# Substitutions in a minibinder against Helicobacter pylori beta-lactamase

The target was beta-lactamase from Helicobacter pylori.

Target sequence: MAEPTPEELVLLGIKSYEKQDFSKAKGYFEKACDLNNGGGCSNLGVLYQNGEGVEKNLIKAAYLYSRACELKGSDGCGALGVLYYNGDGVKQDSKKAVALFEKACKLGYKKACEMLKELR

Starting binder sequence: VASGGTPQEQQEEIEELERLLRMAQRILAMLRAEPDEGQPAMVPSSQEDIDVQEEKIRKLRERLRRARQ

Computed backbone of the complex, before any changes:
């Protein structure tokens, strides 16, 4: 039997999350992130940001979003941009937030492109 | 005429508040993981974080209402 792809693992994680099975969602997102899937890392970051299936940890969320962004996950760049804009788990830094939204926009995250219209 | 602020200062405040409100609304859309073309599937932020952002928006709308009076 073929192993799930990283993309399939992310979808399984989201389905588990929708059923409020946060432990299972965490497991799927961890596997996807360990396989260098940006979506896996970003979704695991959201679980840490929310404290769902894990103890809330904004510093760990920021680290996971940074990994996702380095893996060209546009959602990770956008999420990290919001954390820097607000100073949540990181020192507030609007210039870093703009740079991250620019990267997310270039990677196809249209909401990040819309953010830049207001920041520039 | 006596005034507490010029019309230009009032208009500049209104425009800044409008920009801040649009920013806050865009952040809310990201927290809710609203659909976006070309974005991978993502789980939403917690209801607590969404509620905090909605309160920021409510406060900005009230400031804008006051500035427009």
């Amino acid at each position: 039997m073929a192993e799930p792809t990283p993309e399939e693992l992310v979808l399984l994680g989201i389905k588990s999350y929708e059923k409020q099975d946060f432990s299972k969602a965490k497991g799927y997102f961890e596997k996807a992130c360990d396989l260098n899937n940006g979506g896996g890392c970003s979704n695991l970051g959201v679980l840490y940001q929310n404290g769902e299936g894990v103890e809330k940890n904004l510093i760990k969320a920021a680290y996971l979003y940074s990994r996702a962004c380095e893996l060209k996950g546009s959602d990770g760049c956008g999420a990290l941009g919001v954390l820097y804009y607000n100073g949540d788990g990181v020192k507030q830094d609007s210039k870093k937030a703009v740079a991250l939204f620019e990267k997310a926009c270039k990677l196809g995250y249209k909401k990040a492109c819309e953010m830049l219209k207001e920041l520039r | 005429v006596a005034s507490g602020g010029t019309p230009q200062e009032q208009q500049e405040e209104i425009e800044e508040l409008e920009r801040l409100l649009r920013m806050a609304q865009r952040i809310l859309a990201m927290l809710r993981a609203e659909p976006d073309e070309g974005q991978p599937a993502m789980v939403p932020s917690s209801q607590e974080d969404i509620d905090v952002q909605e309160e920021k928006i409510r406060k900005l709308r009230e400031r804008l209402r006051r500035a427009r009076q």

All structures and outcomes below were predicted computationally, and none was tested by experiment.

## P40->L

P40, in the loop between the binder's two helices, only grazed target S74 and D75. With leucine there, the candidate ranked far worse than the starting sequence and was dropped. It could not be placed reliably on the target. Such light contact hardly explains the loss, so proline may have mattered by restricting the loop's backbone.

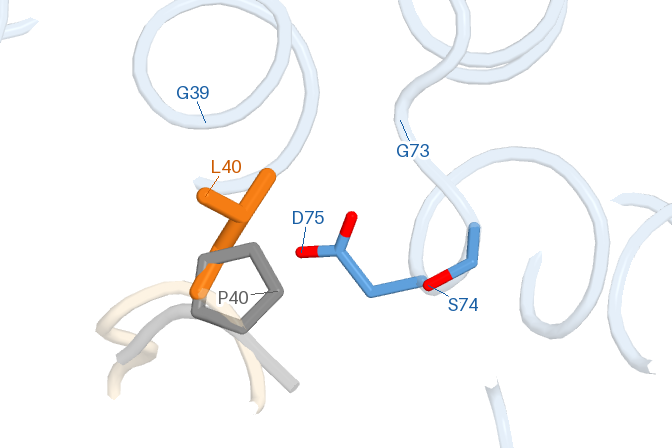
P40->L beside target S74 and D75, with the old side chain in gray, the new one in orange and target residues in blue. In every panel, a dashed line is a polar contact in that particular model; a bond that most other predictions lack is treated as absent in the text.

## K56->R

Binder K56, on the second helix, had no consistent partner on the target. Exchanging it for arginine was predicted to diminish binding, and lysine stayed. The binding mode became uncertain even though the positive charge was preserved, a result the contacts did not explain.

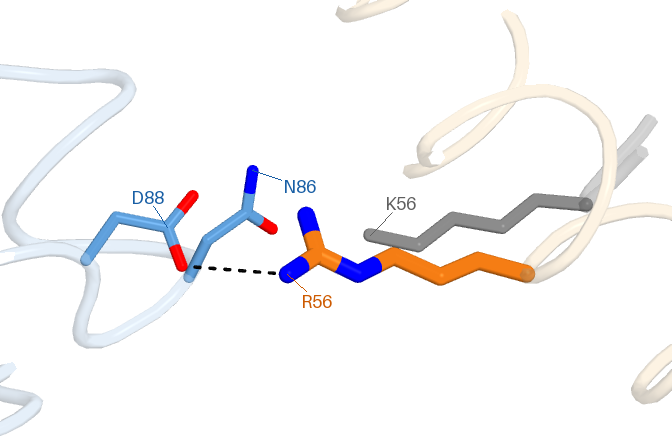
Binder K56->R, shown with target N86 and D88.

## L20->F/E34->I/P40->A

On the binder's first helix, L20 brushed target Y85. In its loop, the E34 backbone hydrogen-bonded to target K111, and P40 lay lightly against target S74 and D75. The triple substitution came out far behind in the prediction and was discarded. No dependable complex emerged. Losing P40 may again have loosened the loop, but its effect could not be separated from the other two.

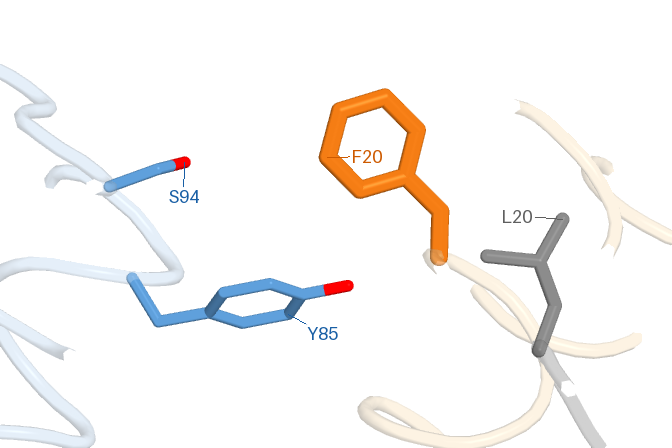
The L20->F site with target Y85 and S94.

## S45->L

Binder loop residue S45 sat at the edge of contact with target V46, Q49 and N50. Predicted affinity was lower with leucine, so the parent sequence stood. There was no trustworthy pose to inspect, though a branched aliphatic side chain may have been a poor match for this partly polar patch.

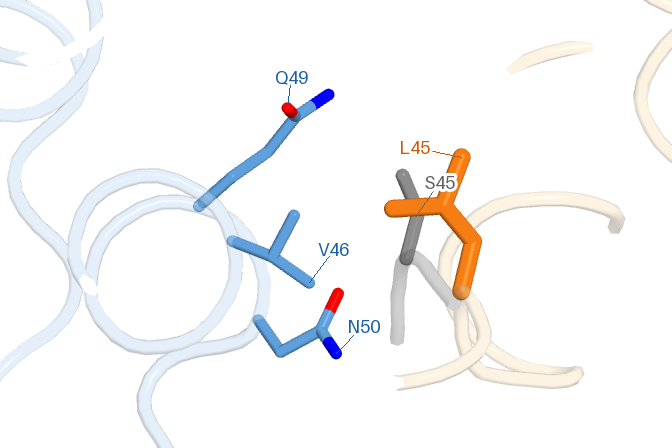
S45->L next to target V46, Q49 and N50.

## P44->K

P44 in the binder loop rested against target Y17 while its backbone hydrogen-bonded to target N50. The lysine candidate ranked far worse and was set aside. Its position on the target was unresolved. Proline rings sit well against aromatic side chains and also fix the backbone, and a flexible lysine probably did neither job as well.

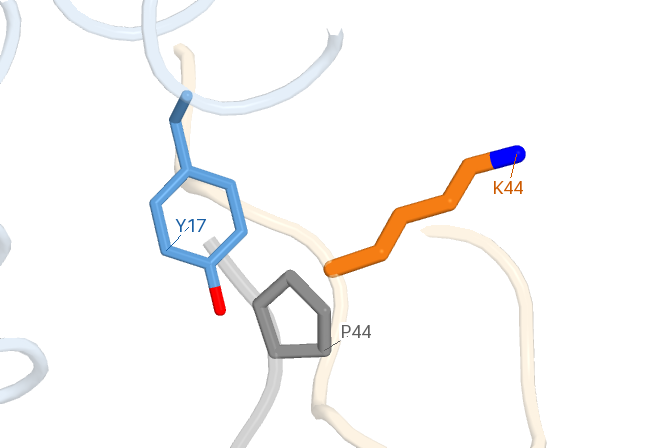
P44->K alongside target Y17.

## D36->E

Binder D36, also in the loop, contacted target Y109 and K110, hydrogen-bonded to the target backbone at K110 and K111, and formed a salt bridge with K111. Glutamate reduced predicted binding and was not kept. The complex was no longer modelled with confidence. With the charge unchanged, the extra methylene may have pushed the carboxylate out of register with that backbone.

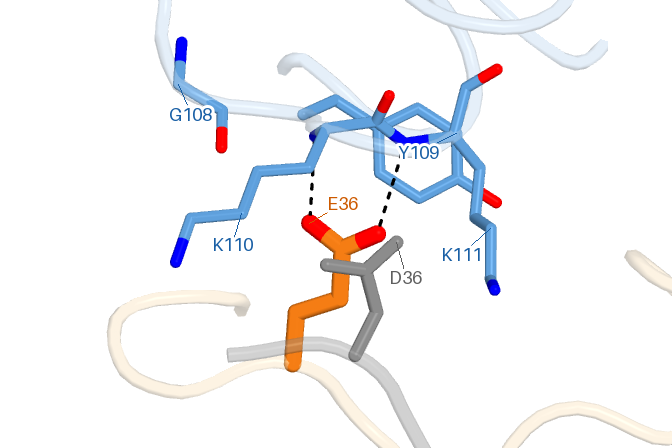
D36->E with the target stretch from G108 to K111.

## S45->Y

This candidate put tyrosine at binder S45, which had only skimmed target V46, Q49 and N50. It ranked better and became the parent sequence.

Y45 lay against target V46 and Q49. A flat ring with a polar tip plausibly suited this mixed surface better than leucine had. Elsewhere, binder I27 and M30 reached target V82, and binder A41 met target I14. Binder R19, I27 and E34 lost their respective contacts with target E118, M115 and K111, so the gain may have reflected a wider resettling.

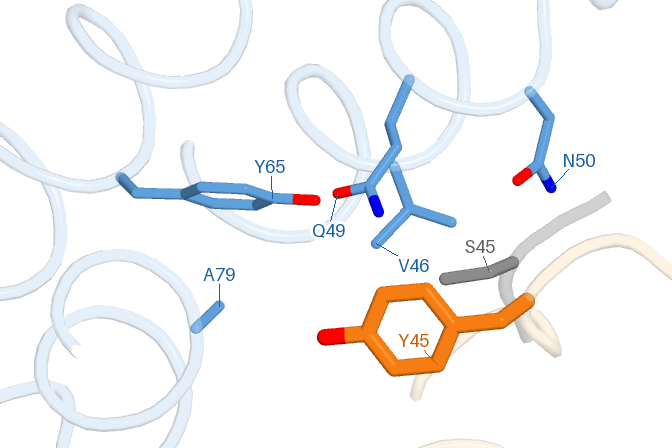
S45->Y among target V46, Q49, N50, Y65 and A79.

## V43->P

Binder loop residue V43 nestled among target Y17, F29 and V46, with a backbone hydrogen bond to target N43. Proline was predicted to diminish binding sharply, and valine was retained. No convincing bound arrangement was found. Proline lacks an amide hydrogen and constrains the chain, so it could have spoiled both the hydrogen bonding and the hydrophobic fit.

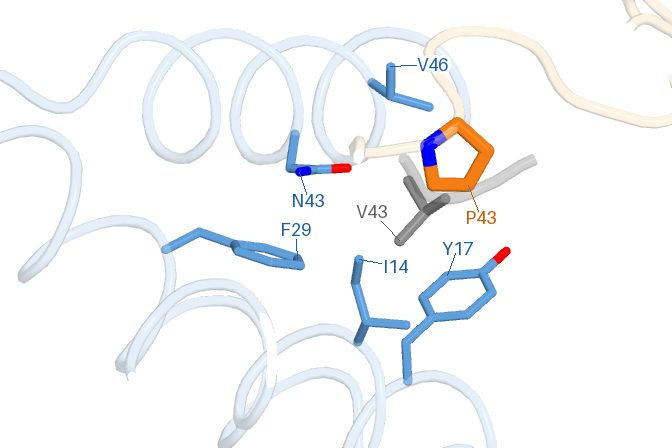
V43->P overlaid on the parent's pose, with target I14, Y17, F29, N43 and V46.

## P44->I

Isoleucine was tried at binder P44, the residue contacting target Y17 and N50. The candidate came out far behind in the prediction and went no further. Its pose was unreliable. Since charged and hydrophobic replacements had both fared badly, the position seemed to depend on proline's ring and backbone geometry.

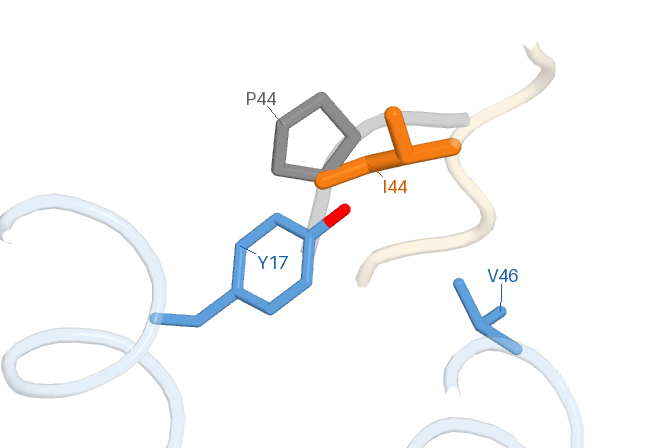
P44->I near target Y17 and V46.

## Y45->R

Binder Y45, lying on target V46 and Q49, was changed to arginine. Predicted affinity was much lower, and the parent sequence kept its tyrosine. The candidate had no well-defined placement. Taken with the leucine result, this suggested that the patch rewarded tyrosine's aromatic shape more than size alone.

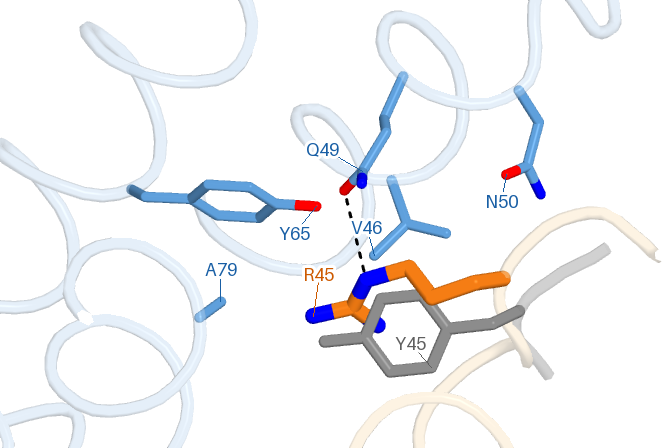
Y45->R with target V46, Q49 and N50.

## R26->I

R26, on the binder's first helix, lay across target E114, M115 and E118, forming salt bridges with both glutamates and a hydrogen bond to the E114 backbone. With isoleucine, predicted binding was essentially unchanged, and the substitution was not adopted.

I26 contacted target K111, E114 and M115. Farther away, binder A41 left target I14, and binder D49 lost its salt bridge to target K56. Exposed ion pairs often contribute little net energy, so nonpolar contact may have been enough to compensate.

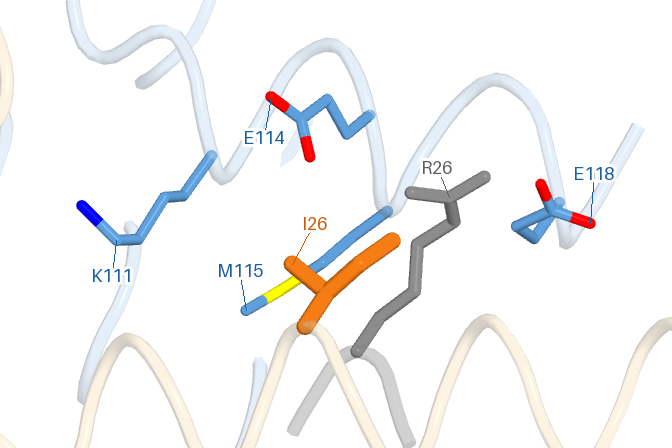
R26->I facing target K111, E114, M115 and E118.

## R22->N/R26->I/M42->E

Binder R22 paired with target E118, its helix neighbour R26 with target E114 and E118, and loop residue M42 leaned on target D75. Substituting all three greatly reduced predicted binding, leaving the parent sequence in place.

The prediction gave no credible complex. Removing both arginines may have left the acidic patch without a partner, and E42 may have been repelled by target D75. Neither explanation was tested separately.

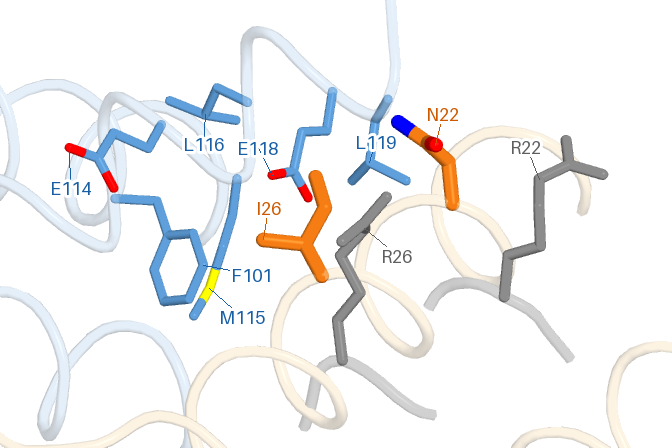
R22->N and R26->I with target E114, M115, E118 and L119.

## M23->W/P40->Y/K56->L

M23, on the binder's first helix, was surrounded by target Y85, F101, M115, E118 and L119. Binder P40 had no persistent contact in this parent, and binder K56 just reached target N86. The candidate ranked far worse and was dropped.

Its binding mode was uncertain. Tryptophan may have been too bulky for a site that accommodated flexible methionine, although the loss of P40 was another suspect, and the leucine could also have contributed.

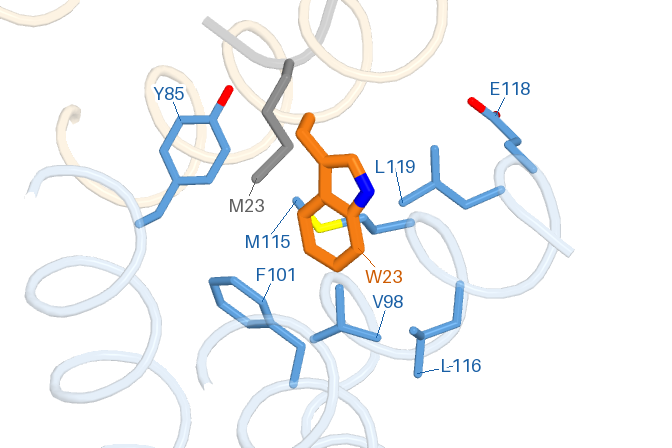
M23->W amid target Y85, F101, M115, E118 and L119.

## A41->H/D49->S/K56->N

Binder loop residue A41 touched target I14 and made a backbone hydrogen bond to target N43. On the second helix, D49 hydrogen-bonded to target Q49 and paired with target K56, while the binder's own K56 grazed target N86. Predicted affinity was far lower for this combination, which was not carried forward.

H41 kept alanine's contacts and N56 stayed marginal, but S49 only brushed target Q49 and N50. Binder E48 took over the salt bridge to target K56, and binder M23 lost touch with target E118. Weaker contact at position 49 may have contributed, yet these modest changes did not readily explain so large a drop.

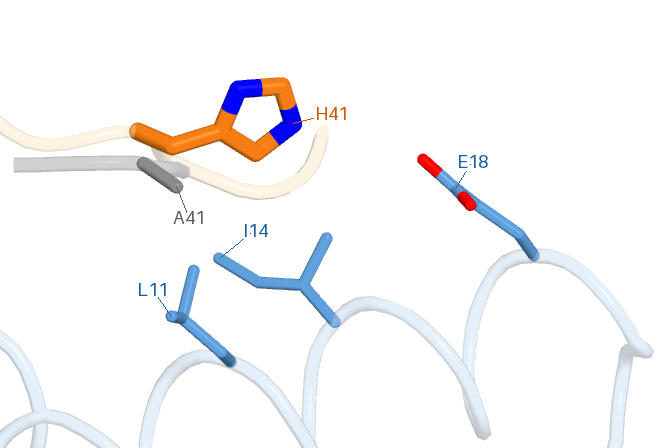
The A41->H site with target L11, I14 and E18.

## A41->P

Here binder A41, the partner of target I14 and N43, was changed alone to proline. The substitution was predicted to boost binding and entered the parent sequence. P41 preserved the I14 contact and the backbone hydrogen bond to N43, and also reached target L11. Its compact ring probably covered more hydrophobic surface while stiffening the loop.

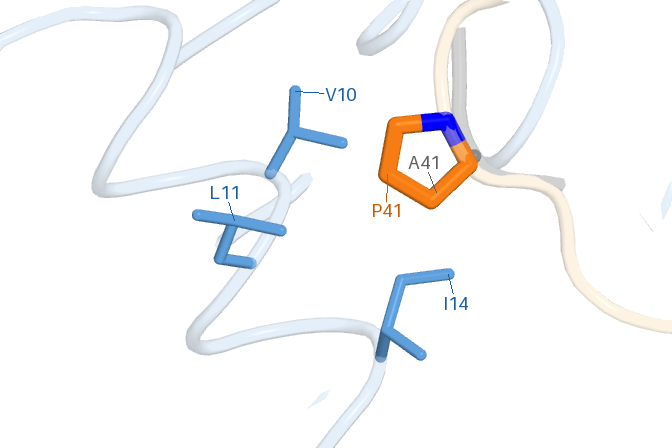
A41->P beside target V10, L11 and I14.

## L31->Y/D49->I/K56->R

Binder L31, on the first helix, had no regular target contact. On the second, D49 engaged target Q49 and K56, and binder K56 was only just within reach of target N86. This candidate came out ahead in the prediction, and all three substitutions were kept.

Y31 hydrogen-bonded to target Q49 and rested on V82, I49 lay against target Q49 and N50, and R56 contacted target N86 and formed a salt bridge with D88. Binder E48 picked up target K56, and binder M30 gained contacts with target Y109 and K111. The broader interface probably explained the gain, but no single substitution could be credited. K56->R alone had ranked worse in the starting sequence, so any benefit from it apparently depended on context.

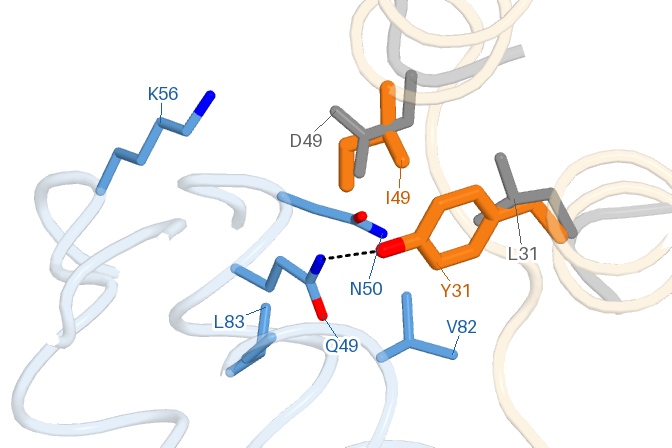
D49->I and L31->Y with target Q49, N50, K56, V82 and L83.

## P41->S/M42->V/E48->D

In the binder loop, P41 contacted target L11, I14 and N43, and M42 touched target D75. E48, on the second helix, paired with target K56. The candidate ranked about level with the parent sequence, which was retained.

S41 kept only target I14, V42 made glancing contact with target I14 and N43, and D48 preserved the salt bridge. New packing between binder V43 and target N43, with an added hydrogen bond from binder S46 to target N50, may have offset the losses.

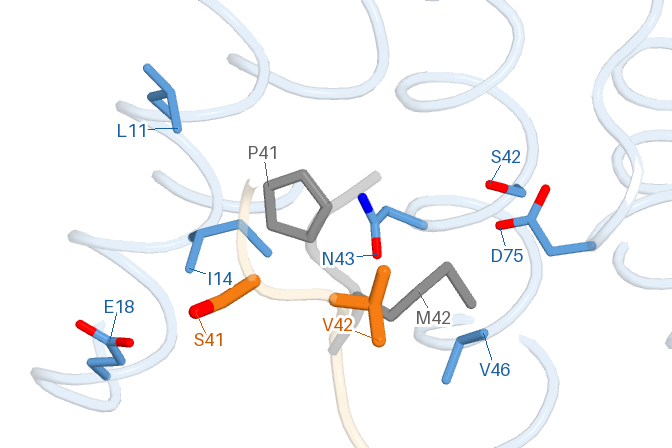
P41->S and M42->V with target L11, I14, N43 and D75.

## S45->Y/A41->P/L31->Y/D49->I/K56->R in combination

The best design carried these five substitutions. It ranked far better than the starting sequence, and its interface was predicted with confidence.

Final binder sequence: VASGGTPQEQQEEIEELERLLRMAQRILAMYRAEPDEGQPPMVPYSQEIIDVQEERIRKLRERLRRARQ

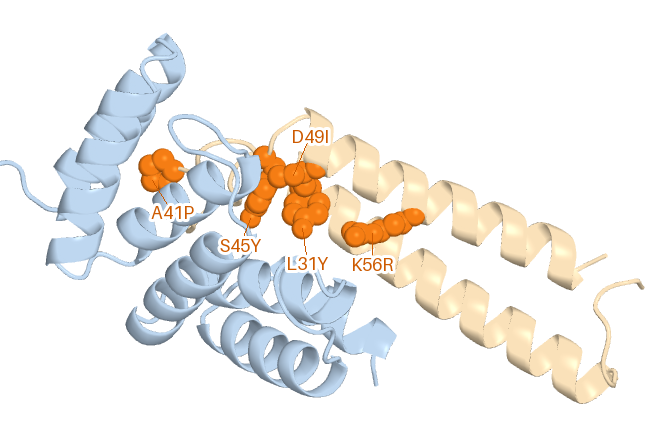
The whole final complex, with the target in pale blue, the binder in pale orange and the side chains that differ from the start as orange spheres.

## What the predictions favored

The predictions favored a closely fitted binder loop, with valine at 43 against target Y17, F29, V46 and L47, proline at 44 on target Y17, and tyrosine at 45 over target V46 and Q49. The loop's backbone hydrogen-bonded to target N43 and N50. Proline improved on alanine at 41, beside target L11 and I14, although serine was tolerated in one combination.

On the binder's first helix, nonpolar M23, I27 and M30 covered the target surface around V82, Y85 and M115. Binder R22 and R26 met the neighbouring target glutamates, though R26 alone could give way to isoleucine. Binder Y31, I49 and R56 were favored as a set, adding aromatic, aliphatic and basic contacts, and either acidic residue at binder position 48 could pair with target K56.

The substitutions to avoid, by these predictions, lay mainly in the loop: replacing P40 or P44, proline at 43, and leucine or arginine at 45, as well as lengthening D36 in the starting sequence. Tryptophan at 23, histidine at 41, glutamate at 42, serine at 49 and removal of both R22 and R26 also deserved caution, although they were disfavored only within combinations.